Student: The target is a DUF924 domain-containing protein from Hyphomicrobiales, and its site is a mostly helical surface with an adjoining loop. The binder is an antibody Fv.

The target sequence is: MDEITLKPRDVLDFWLAAGRDQWFAKNEAFDQTITQRFKKLWQKALAGRLNHWSDDDEGLMALILILDQFPRNMFRDDARAFCSDKQAKKFTEKALNISLDKRVDPSLRGFIYLPLEHSEHIDDQTRSLELFQKLGNDSMLSYAQLHYDIIAKFGRFPHRNKALGRITTPQEQDFLDNGGFKG

The starting design is: VH: QVQLVQSGAEVKKPGSSVKVSCKASGYTFTFHSISWVRQAPGQGLEYLGIILPVIDYANYNEKFKGRVTITADKSTSTAYMELSSLRSEDTAVYYCARFPFAALASSDEYGVWGQGTMVTVSS VL: DVVMTQSPLSLPVTLGQPASISCRSSQSIDPEDDLNSLYWFQQRPGQSPRRLIYKISNRFSGVPDRFSGSGSGTDFTLKISRVEAEDVGVYYCMQERGFRLTFGQGTKLEIK

This is the structural model for those sequences.
């Protein structure tokens, strides 16, 4: 198996070719494709072995996708979906510091911000709202507000509790049982 | 317990402006949106807009864009709706309310309306 | 914007009898879309609106079980199984889509 041949452009081309129809839908075939092609690359990124990719724009953008998006496709209802979120957030912070979001393909700009939307810290959620408001996509801003409201109310995402082995409070259970966000 | 308490009734002349206040209590004001809705006498409910206090962002019903300004004062937990260039058809009861996204609709904190503020526009 | 159309606009009902109010949306409301929902509110004479139903069919806390919501796609219904004197007022459906909310015209429920 030749996983060391993958480059940042391979990740970016894959993601751009998939398009919006694949990005925000549950699709088992798409999830399997990501697992088959990129799981070992993700394991390297998780271990810090790809950190040098952050030295240029394409590598930094690819790392954010690998650490934030790919685990969510590969590990449905599993704690591993979230385990690289802190690393993804660090690369988002670097990307914002160097204004990468102003240089990438416009269709990728929102993905730079998503690690902040995925954070269980209210300050990160506030930053997410600011960034998605400036992006000007009403649908993405509505999702950012949804995530903010959950963290403001509970301090965490109740839908992650089962996967993370966290005890669900009665208030969180009521939320989940009555149409609350399931991720 | 969440409460939204609005300023008192106002009588205004055509061409002037009105600013209605909505003081919130029982929750963390900065973290949650407030919407504005009006109801003309004998008529239905009409949405004006919303504010997200945490980022000072307001979004307006296009019908009122240019005449309505929605603001928030985080230090007093108070939202404001200002309507300019008043006309007789702007005579209505103005409500503030908290409308949840569907994901939070079951919370006791949402679906709460203020008592309403009557604004009468007459010469 | 999504246009909400209620019928009937006036609904006289005999005490103890059922009542049914229709609401039609100009765009489909998907119950599995986290950003879209349909609500019902009740406004008693001289009062602010109060919450009844969220997400098409779920009662808010404290709402009597004689109120029920149903529907899918573009067609939604509020039912009162046995009308009581306290149910007099105007009933509104409302859709929520992100930062945009629209109301039906209202249905005035009266006792014959």
């Amino acid at each position: 198996m030749d996983e060391i041949t993958l480059k940042p452009r391979d990740v970016l081309d894959f993601w751009l070719a998939a398009g919006r129809d694949q990005w925000f839908a549950k699709n088992e075939a798409f999830d399997q494709t990501i697992t088959q092609r990129f799981k070992k690359l993700w394991q390297k990124a998780l271990a810090g072995r790809l950190n040098h990719w952050s030295d240029d724009d394409e590598g930094l953008m690819a790392l954010i996708l690998i650490l934030d998006q790919f685990p969510r496709n590969m590990f449905r209802d599993d704690a591993r979906a979230f385990c690289s979120d802190k690393q993804a957030k660090k690369f988002t912070e670097k990307a914002l510091n160097i204004s990468l979001d102003k240089r990438v393909d416009p269709s990728l700009r929102g993905f730079i911000y998503l690690p902040l939307e995925h954070s269980e810290h209210i300050d990160d959620q506030t930053r997410s709202l600011e960034l998605f408001q400036k992006l000007g996509n009403d649908s993405m801003l509505s999702y950012a507000q949804l995530h903010y409201d959950i963290i403001a109310k509970f301090g965490r995402f109740p839908h992650r509790n089962k996967a993370l082995g966290r005890i669900t409070t009665p208030q969180e259970q009521d939320f989940l049982d009555n149409g609350g966000f399931k991720g | 317990q969440v409460q939204l308490v609005q300023s008192g009734a106002e009588v205004k002349k055509p061409g002037s402006s009105v600013k209605v206040s909505c003081k919130a209590s029982g929750y963390t004001f900065t973290f949650h949106s407030i919407s504005w809705v009006r109801q003309a006498p004998g008529q239905g409910l009409e949405y004006l807009g919303i504010i997200l206090p945490v980022i000072d962002y307001a979004n307006y019903n296009e019908k009122f864009k240019g005449r309505v300004t929605i603001t928030a004062d985080k230090s007093t937990s108070t939202a404001y709706m200002e309507l300019s260039s008043l006309r007789s058809e702007d005579t209505a009861v103005y409500y503030c309310a908290r409308f949840p996204f569907a994901a939070l609709a079951s919370s006791d904190e949402y679906g709460v309306w203020g008592q309403g503020t009557m604004v009468t526009v007459s010469s | 914007d999504v246009v909400m159309t209620q019928s009937p606009l006036s609904l006289p009902v005999t005490l103890g009898q059922p009542a049914s109010i229709s609401c039609r949306s100009s765009q489909s409301i998907d119950p599995e879309d986290d950003l879209n929902s349909l609500y019902w509110f009740q406004q008693r004479p001289g009062q602010s609106p109060r919450r009844l139903i969220y997400k098409i069919s779920n009662r808010f806390s404290g709402v009597p079980d004689r109120f029920s919501g149903s529907g899918s796609g573009t067609d939604f219904t509020l039912k009162i199984s046995r009308v009581e004197a306290e149910d007099v007022g105007v009933y509104y459906c409302m859709q929520e889509r992100g930062f945009r909310l629209t109301f039906g015209q209202g249905t005035k429920l009266e006792i014959k």

How are the variants judged?

Tutor: All structures and binding effects here are inferred by computation rather than observed. Each trial is compared with the template, meaning the best design so far. Numbering is sequential along each chain, not by an antibody scheme.

Student: The first trial combines heavy-chain S106Y and light-chain L35G. The serine, in CDR-H3, rests against target N178, and the leucine, in CDR-L1, against target S142 and Y143. Which is predicted to bind more tightly, variant or template?

Tutor: The template. The variant has no reliable pose, so its contacts are unknown. Losing the leucine's packing could hurt, as could crowding from tyrosine, but the two cannot be separated.

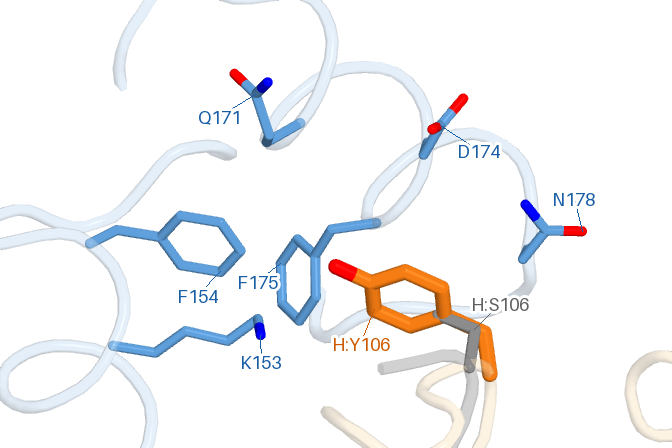
Heavy-chain S106Y near target D174, F175 and N178, with the old side chain gray, the new one orange and target residues blue. Here and below, any dashes link polar atoms that lie close in one sampled model; some don't hold up in repeat predictions, and the text doesn't count them.

Student: Heavy-chain Y57, in CDR-H2, lies against target Q133 and L141. How would Y57S change the interaction?

Tutor: It is predicted to weaken it. No clear binding mode emerges, and serine is probably too short to cover the surface that the ring reaches.

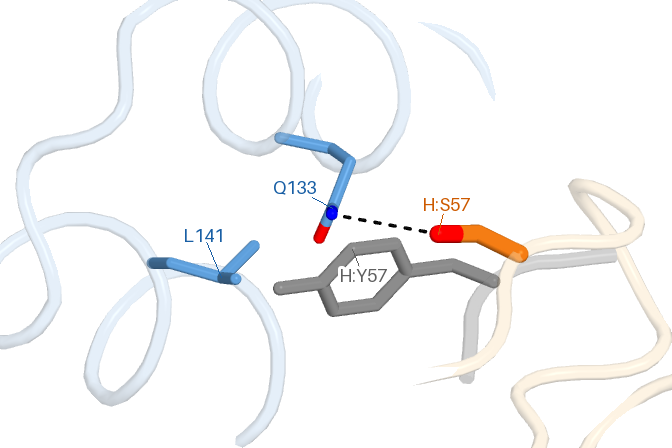
Heavy-chain Y57S with target Q133 and L141.

Student: Heavy-chain S106 contacts target N178, while light-chain D33, in CDR-L1, grazes target Y143. Would you estimate that S106I with D33L improves, impairs or maintains binding?

Tutor: It likely impairs it severely, and the variant cannot be placed with confidence. Both trials that enlarge heavy-chain S106 lose, which may mean room is limited there, but each includes another mutation.

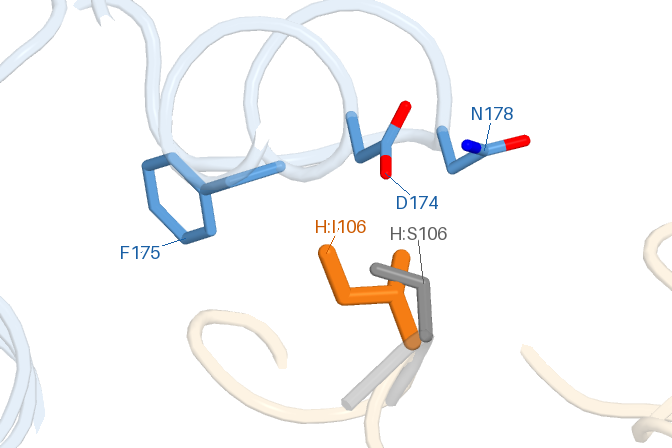
Heavy-chain S106I with target D174, F175 and N178.

Student: Heavy-chain H32, in CDR-H1, has no stable contact with the target. Between H32G and the template, which should bind more tightly?

Tutor: The H32G variant, by a wide predicted margin, so it becomes the template. The glycine backbone hydrogen-bonds to target D149, and heavy-chain Y57 and N59 both gain hydrogen bonds to target D138. Removing the bulky histidine plausibly lets the heavy chain settle better against the helices.

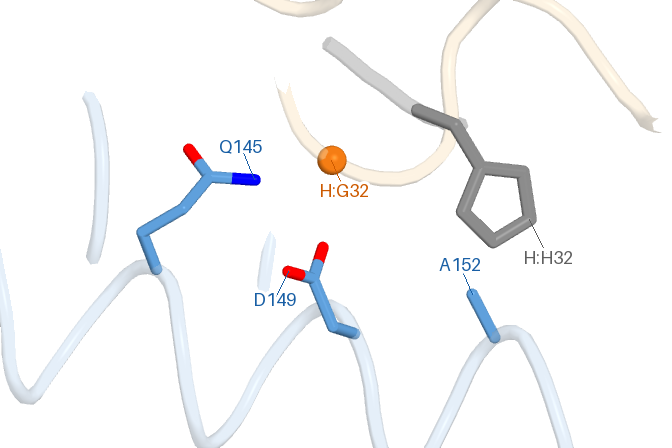
Heavy-chain H32G with target Q145, D149 and A152.

Student: In CDR-H3, heavy-chain A103 sits against target L146 and F181, and heavy-chain S107 just reaches target K153. What would A103F with S107D do to the interaction?

Tutor: It likely wouldn't change it, and neither mutation is kept. The aspartate forms a salt bridge with target K153, while the phenylalanine only brushes target F175 and G179. A gain in charge pairing may offset the loss of snug packing.

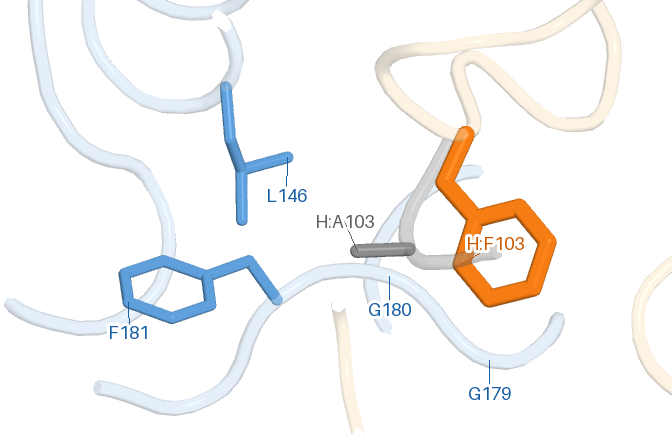
Heavy-chain A103F with target L146, G179, G180 and F181.

Student: Heavy-chain F31, in CDR-H1, leans on target A152. Is F31N likely to improve, impair or maintain binding?

Tutor: Likely to impair it greatly, with no dependable pose remaining. Alanine offers a nonpolar surface, which presumably suits an aromatic ring better than a small polar amide.

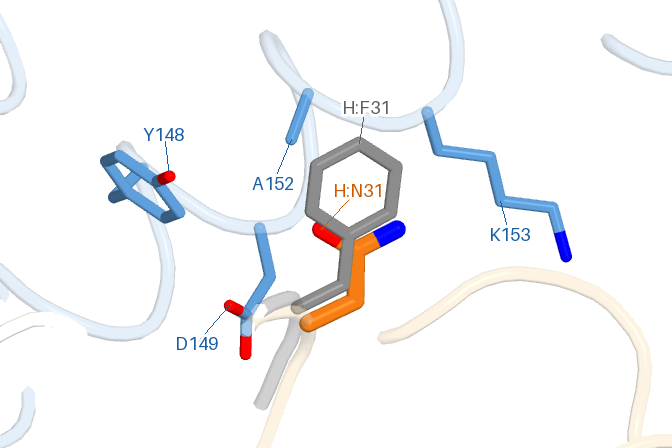
Heavy-chain F31N with target Y148, D149, A152 and K153.

Student: Light-chain D33 skims target Y143, and light-chain D34 lies against target Y143 and F181. Compare a variant carrying D33Y and D34T with the template: which binds more tightly?

Tutor: The template is predicted to bind far more tightly. The variant adopts a different pose, with both new residues lightly touching target A152 and the threonine also grazing target K153. The pair appears to fit the original patch poorly, though neither mutation can be blamed individually.

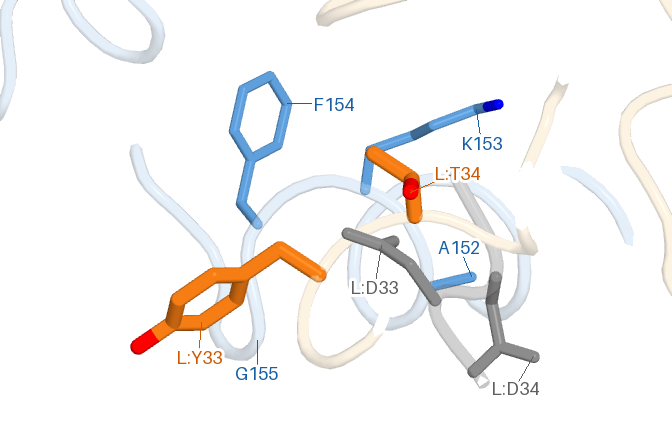
Light-chain D33Y and D34T near target A152 and K153, with the old binder laid onto the new pose.

Student: Heavy-chain F101, in CDR-H3, covers target S142, Q145 and L146. How would F101E affect the interaction?

Tutor: It is expected to weaken it sharply, and no convincing complex emerges. Glutamate gives up the ring's broad surface and would probably bury a charge beside the target's leucine.

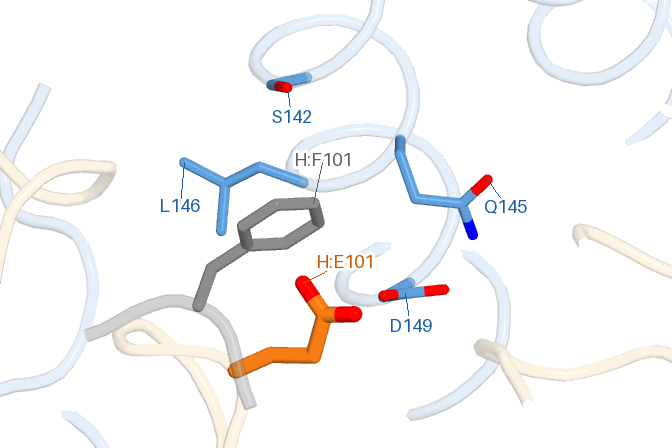
Heavy-chain F101E with target S142, Q145, L146 and D149.

Student: Take heavy-chain F31D with light-chain D34P. The original residues meet target A152, and target Y143 and F181, respectively. Does binding improve, suffer or hold?

Tutor: It likely suffers badly. The pose shifts, the new aspartate forms a salt bridge with target K7, and the proline finds no lasting contact. Heavy-chain F101, L104 and E109 lose their contacts with target S142, L146 and K153, respectively. Given F31N, losing the ring is a reasonable suspect, but this trial doesn't isolate it.

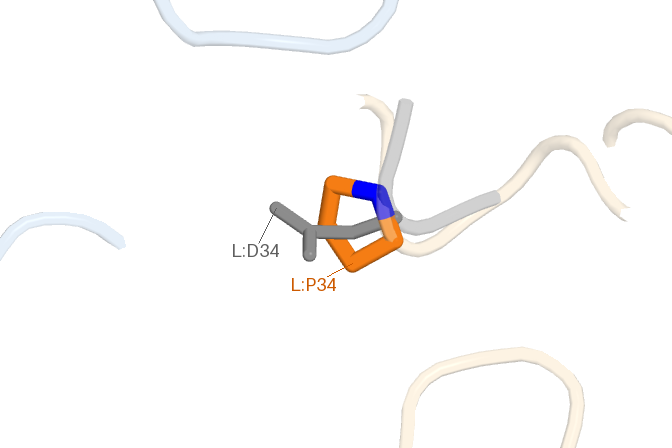
Light-chain D34P, with the old binder laid onto the new pose and no target residue close enough to draw.

Student: Heavy-chain I55, in CDR-H2, touches target L129 and Q133, and heavy-chain A103 touches target L146 and F181. Which should bind more tightly, I55H with A103Q or the template?

Tutor: The predictions strongly favor the template, and leave the variant's pose unresolved. Both mutations bring polar groups to largely nonpolar contacts, so either might be responsible.

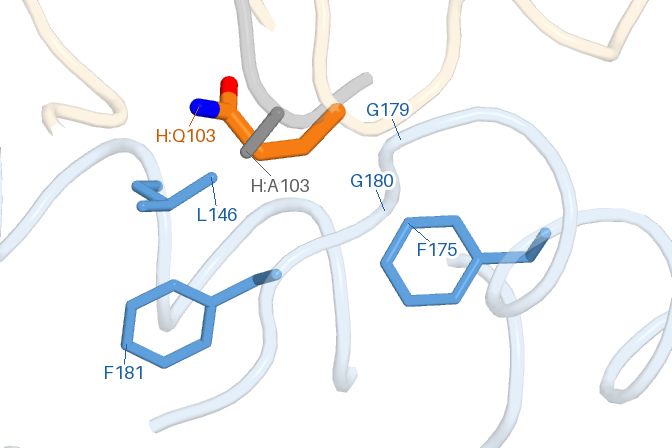
Heavy-chain A103Q with target L146, F175 and F181.

Student: Light-chain G98, in CDR-L3, makes only glancing contact with target S142. How would G98D change the interaction?

Tutor: It likely wouldn't, so the template stays. The aspartate settles against target D138 and S139, but heavy-chain F101, A103 and L104 lose their packing with target S142, F181 and L146, respectively. The gains and losses seem to cancel.

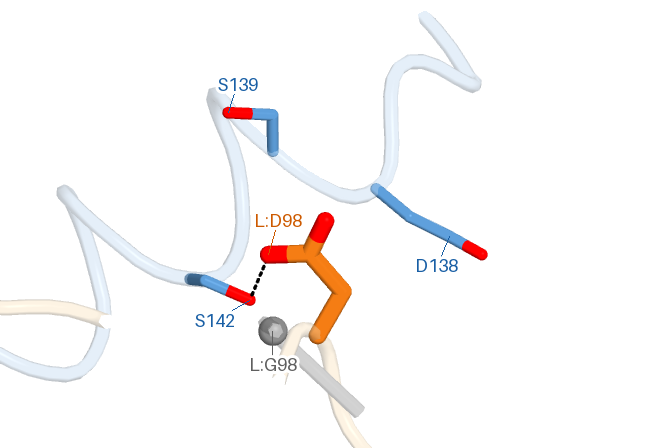
Light-chain G98D with target D138, S139 and S142.

Student: Light-chain K55, in CDR-L2, hydrogen-bonds to the backbone of target G179. Do you expect K55S to improve, impair or maintain binding?

Tutor: It likely maintains it, and is not carried forward. The serine makes no consistent contact, while heavy-chain S107 gains a hydrogen bond to target K153. Either that compensates, or the lysine's bond contributes little.

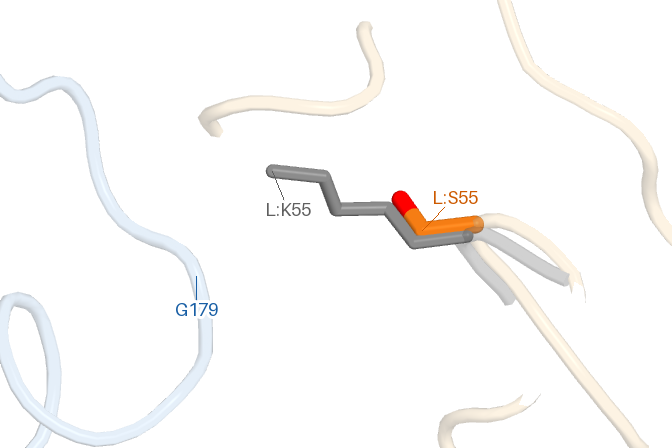
Light-chain K55S with target G179.

Student: Heavy-chain Y57 now hydrogen-bonds to target D138 as well as touching target Q133 and L141. Which binds more tightly, Y57F or the template?

Tutor: The template, by a large computed margin, and the variant's pose is uncertain. Phenylalanine lacks only the hydroxyl, which points to the bond with target D138. Serine has a hydroxyl but loses even before that bond appears, so the ring probably matters too.

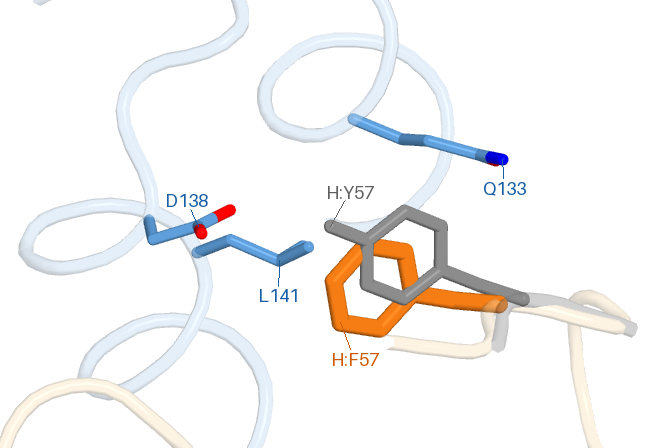
Heavy-chain Y57F with target Q133, D138 and L141, the variant laid onto the earlier design's pose.

Student: Heavy-chain F99, in CDR-H3, has no persistent target contact, while light-chain D34 meets target Y143 and F181. How would heavy-chain F99L with light-chain D34P change the interaction?

Tutor: It is predicted to strengthen it, and both mutations join H32G in the template. The leucine has no steady contact either, but the proline nestles against target Y143, L146 and F181. Light-chain D33 gains a hydrogen bond to target Y143, and light-chain K55 now rests against target G179.

Proline's nonpolar ring plausibly suits this hydrophobic patch better than a carboxylate, and may stiffen the loop. Still, D34P loses when paired with heavy-chain F31D, and F99L could help indirectly, so the credit belongs to the pair.

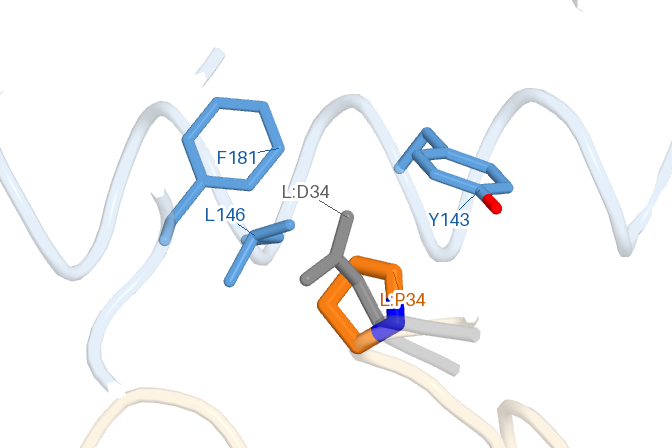
Light-chain D34P with target Y143, L146 and F181.

Student: Heavy-chain T30, in CDR-H1, hydrogen-bonds through its backbone to target Y148, and heavy-chain S107 grazes target K153. Estimate whether T30W with S107D improves, impairs or maintains binding.

Tutor: It likely impairs it, so the template stands. Tryptophan only brushes target Y148, without the backbone bond. The aspartate forms a salt bridge with target K153, but heavy-chain E109 loses its own, so one bridge may simply replace another. S107D also appears in a neutral pair, which casts some suspicion on T30W without settling the matter.

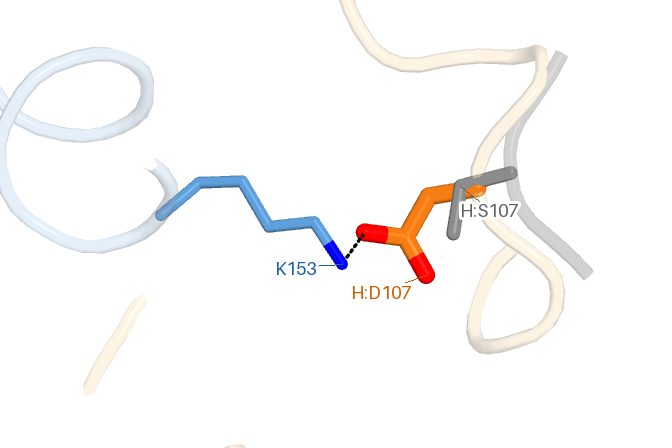
Heavy-chain S107D with target K153.

Student: Which design comes out best overall?

Tutor: The one carrying heavy-chain H32G and F99L with light-chain D34P. It is predicted to bind far better than the start, and its interface is modelled with confidence.

Its sequence is: VH: QVQLVQSGAEVKKPGSSVKVSCKASGYTFTFGSISWVRQAPGQGLEYLGIILPVIDYANYNEKFKGRVTITADKSTSTAYMELSSLRSEDTAVYYCARLPFAALASSDEYGVWGQGTMVTVSS VL: DVVMTQSPLSLPVTLGQPASISCRSSQSIDPEDPLNSLYWFQQRPGQSPRRLIYKISNRFSGVPDRFSGSGSGTDFTLKISRVEAEDVGVYYCMQERGFRLTFGQGTKLEIK

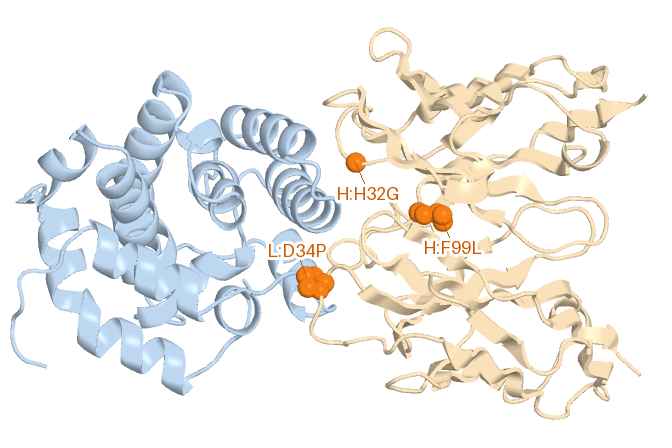
The whole final complex, with the target pale blue, the binder pale orange and the side chains that differ from the start as orange spheres.

Student: So what does this target want from a binder?

Tutor: The predictions favor aromatic rings against its helices: heavy-chain F31 on target Y148 and A152, heavy-chain F101 on target Q145, and heavy-chain Y57 on target Q133 and L141, with its hydroxyl reaching target D138. They also favor glycine at heavy-chain 32, perhaps for the room it leaves, since its bond to target D149 is not among the best design's main contacts.

Around target Y143, L146 and F181, the favored design places nonpolar light-chain P34 and L35, the proline accompanied by heavy-chain L99. It also keeps heavy-chain I55 against target L129, light-chain D33 hydrogen-bonded to target Y143 and heavy-chain E109 paired with target K153, though none of these is tested alone. Light-chain 55 and 98 look more forgiving.

The predictions argue against polar or charged replacements for the contacting rings, against removing the hydroxyl of heavy-chain Y57 and, more tentatively, against bulk at heavy-chain 106. An added salt bridge brings no predicted gain here when existing contacts are lost along with it.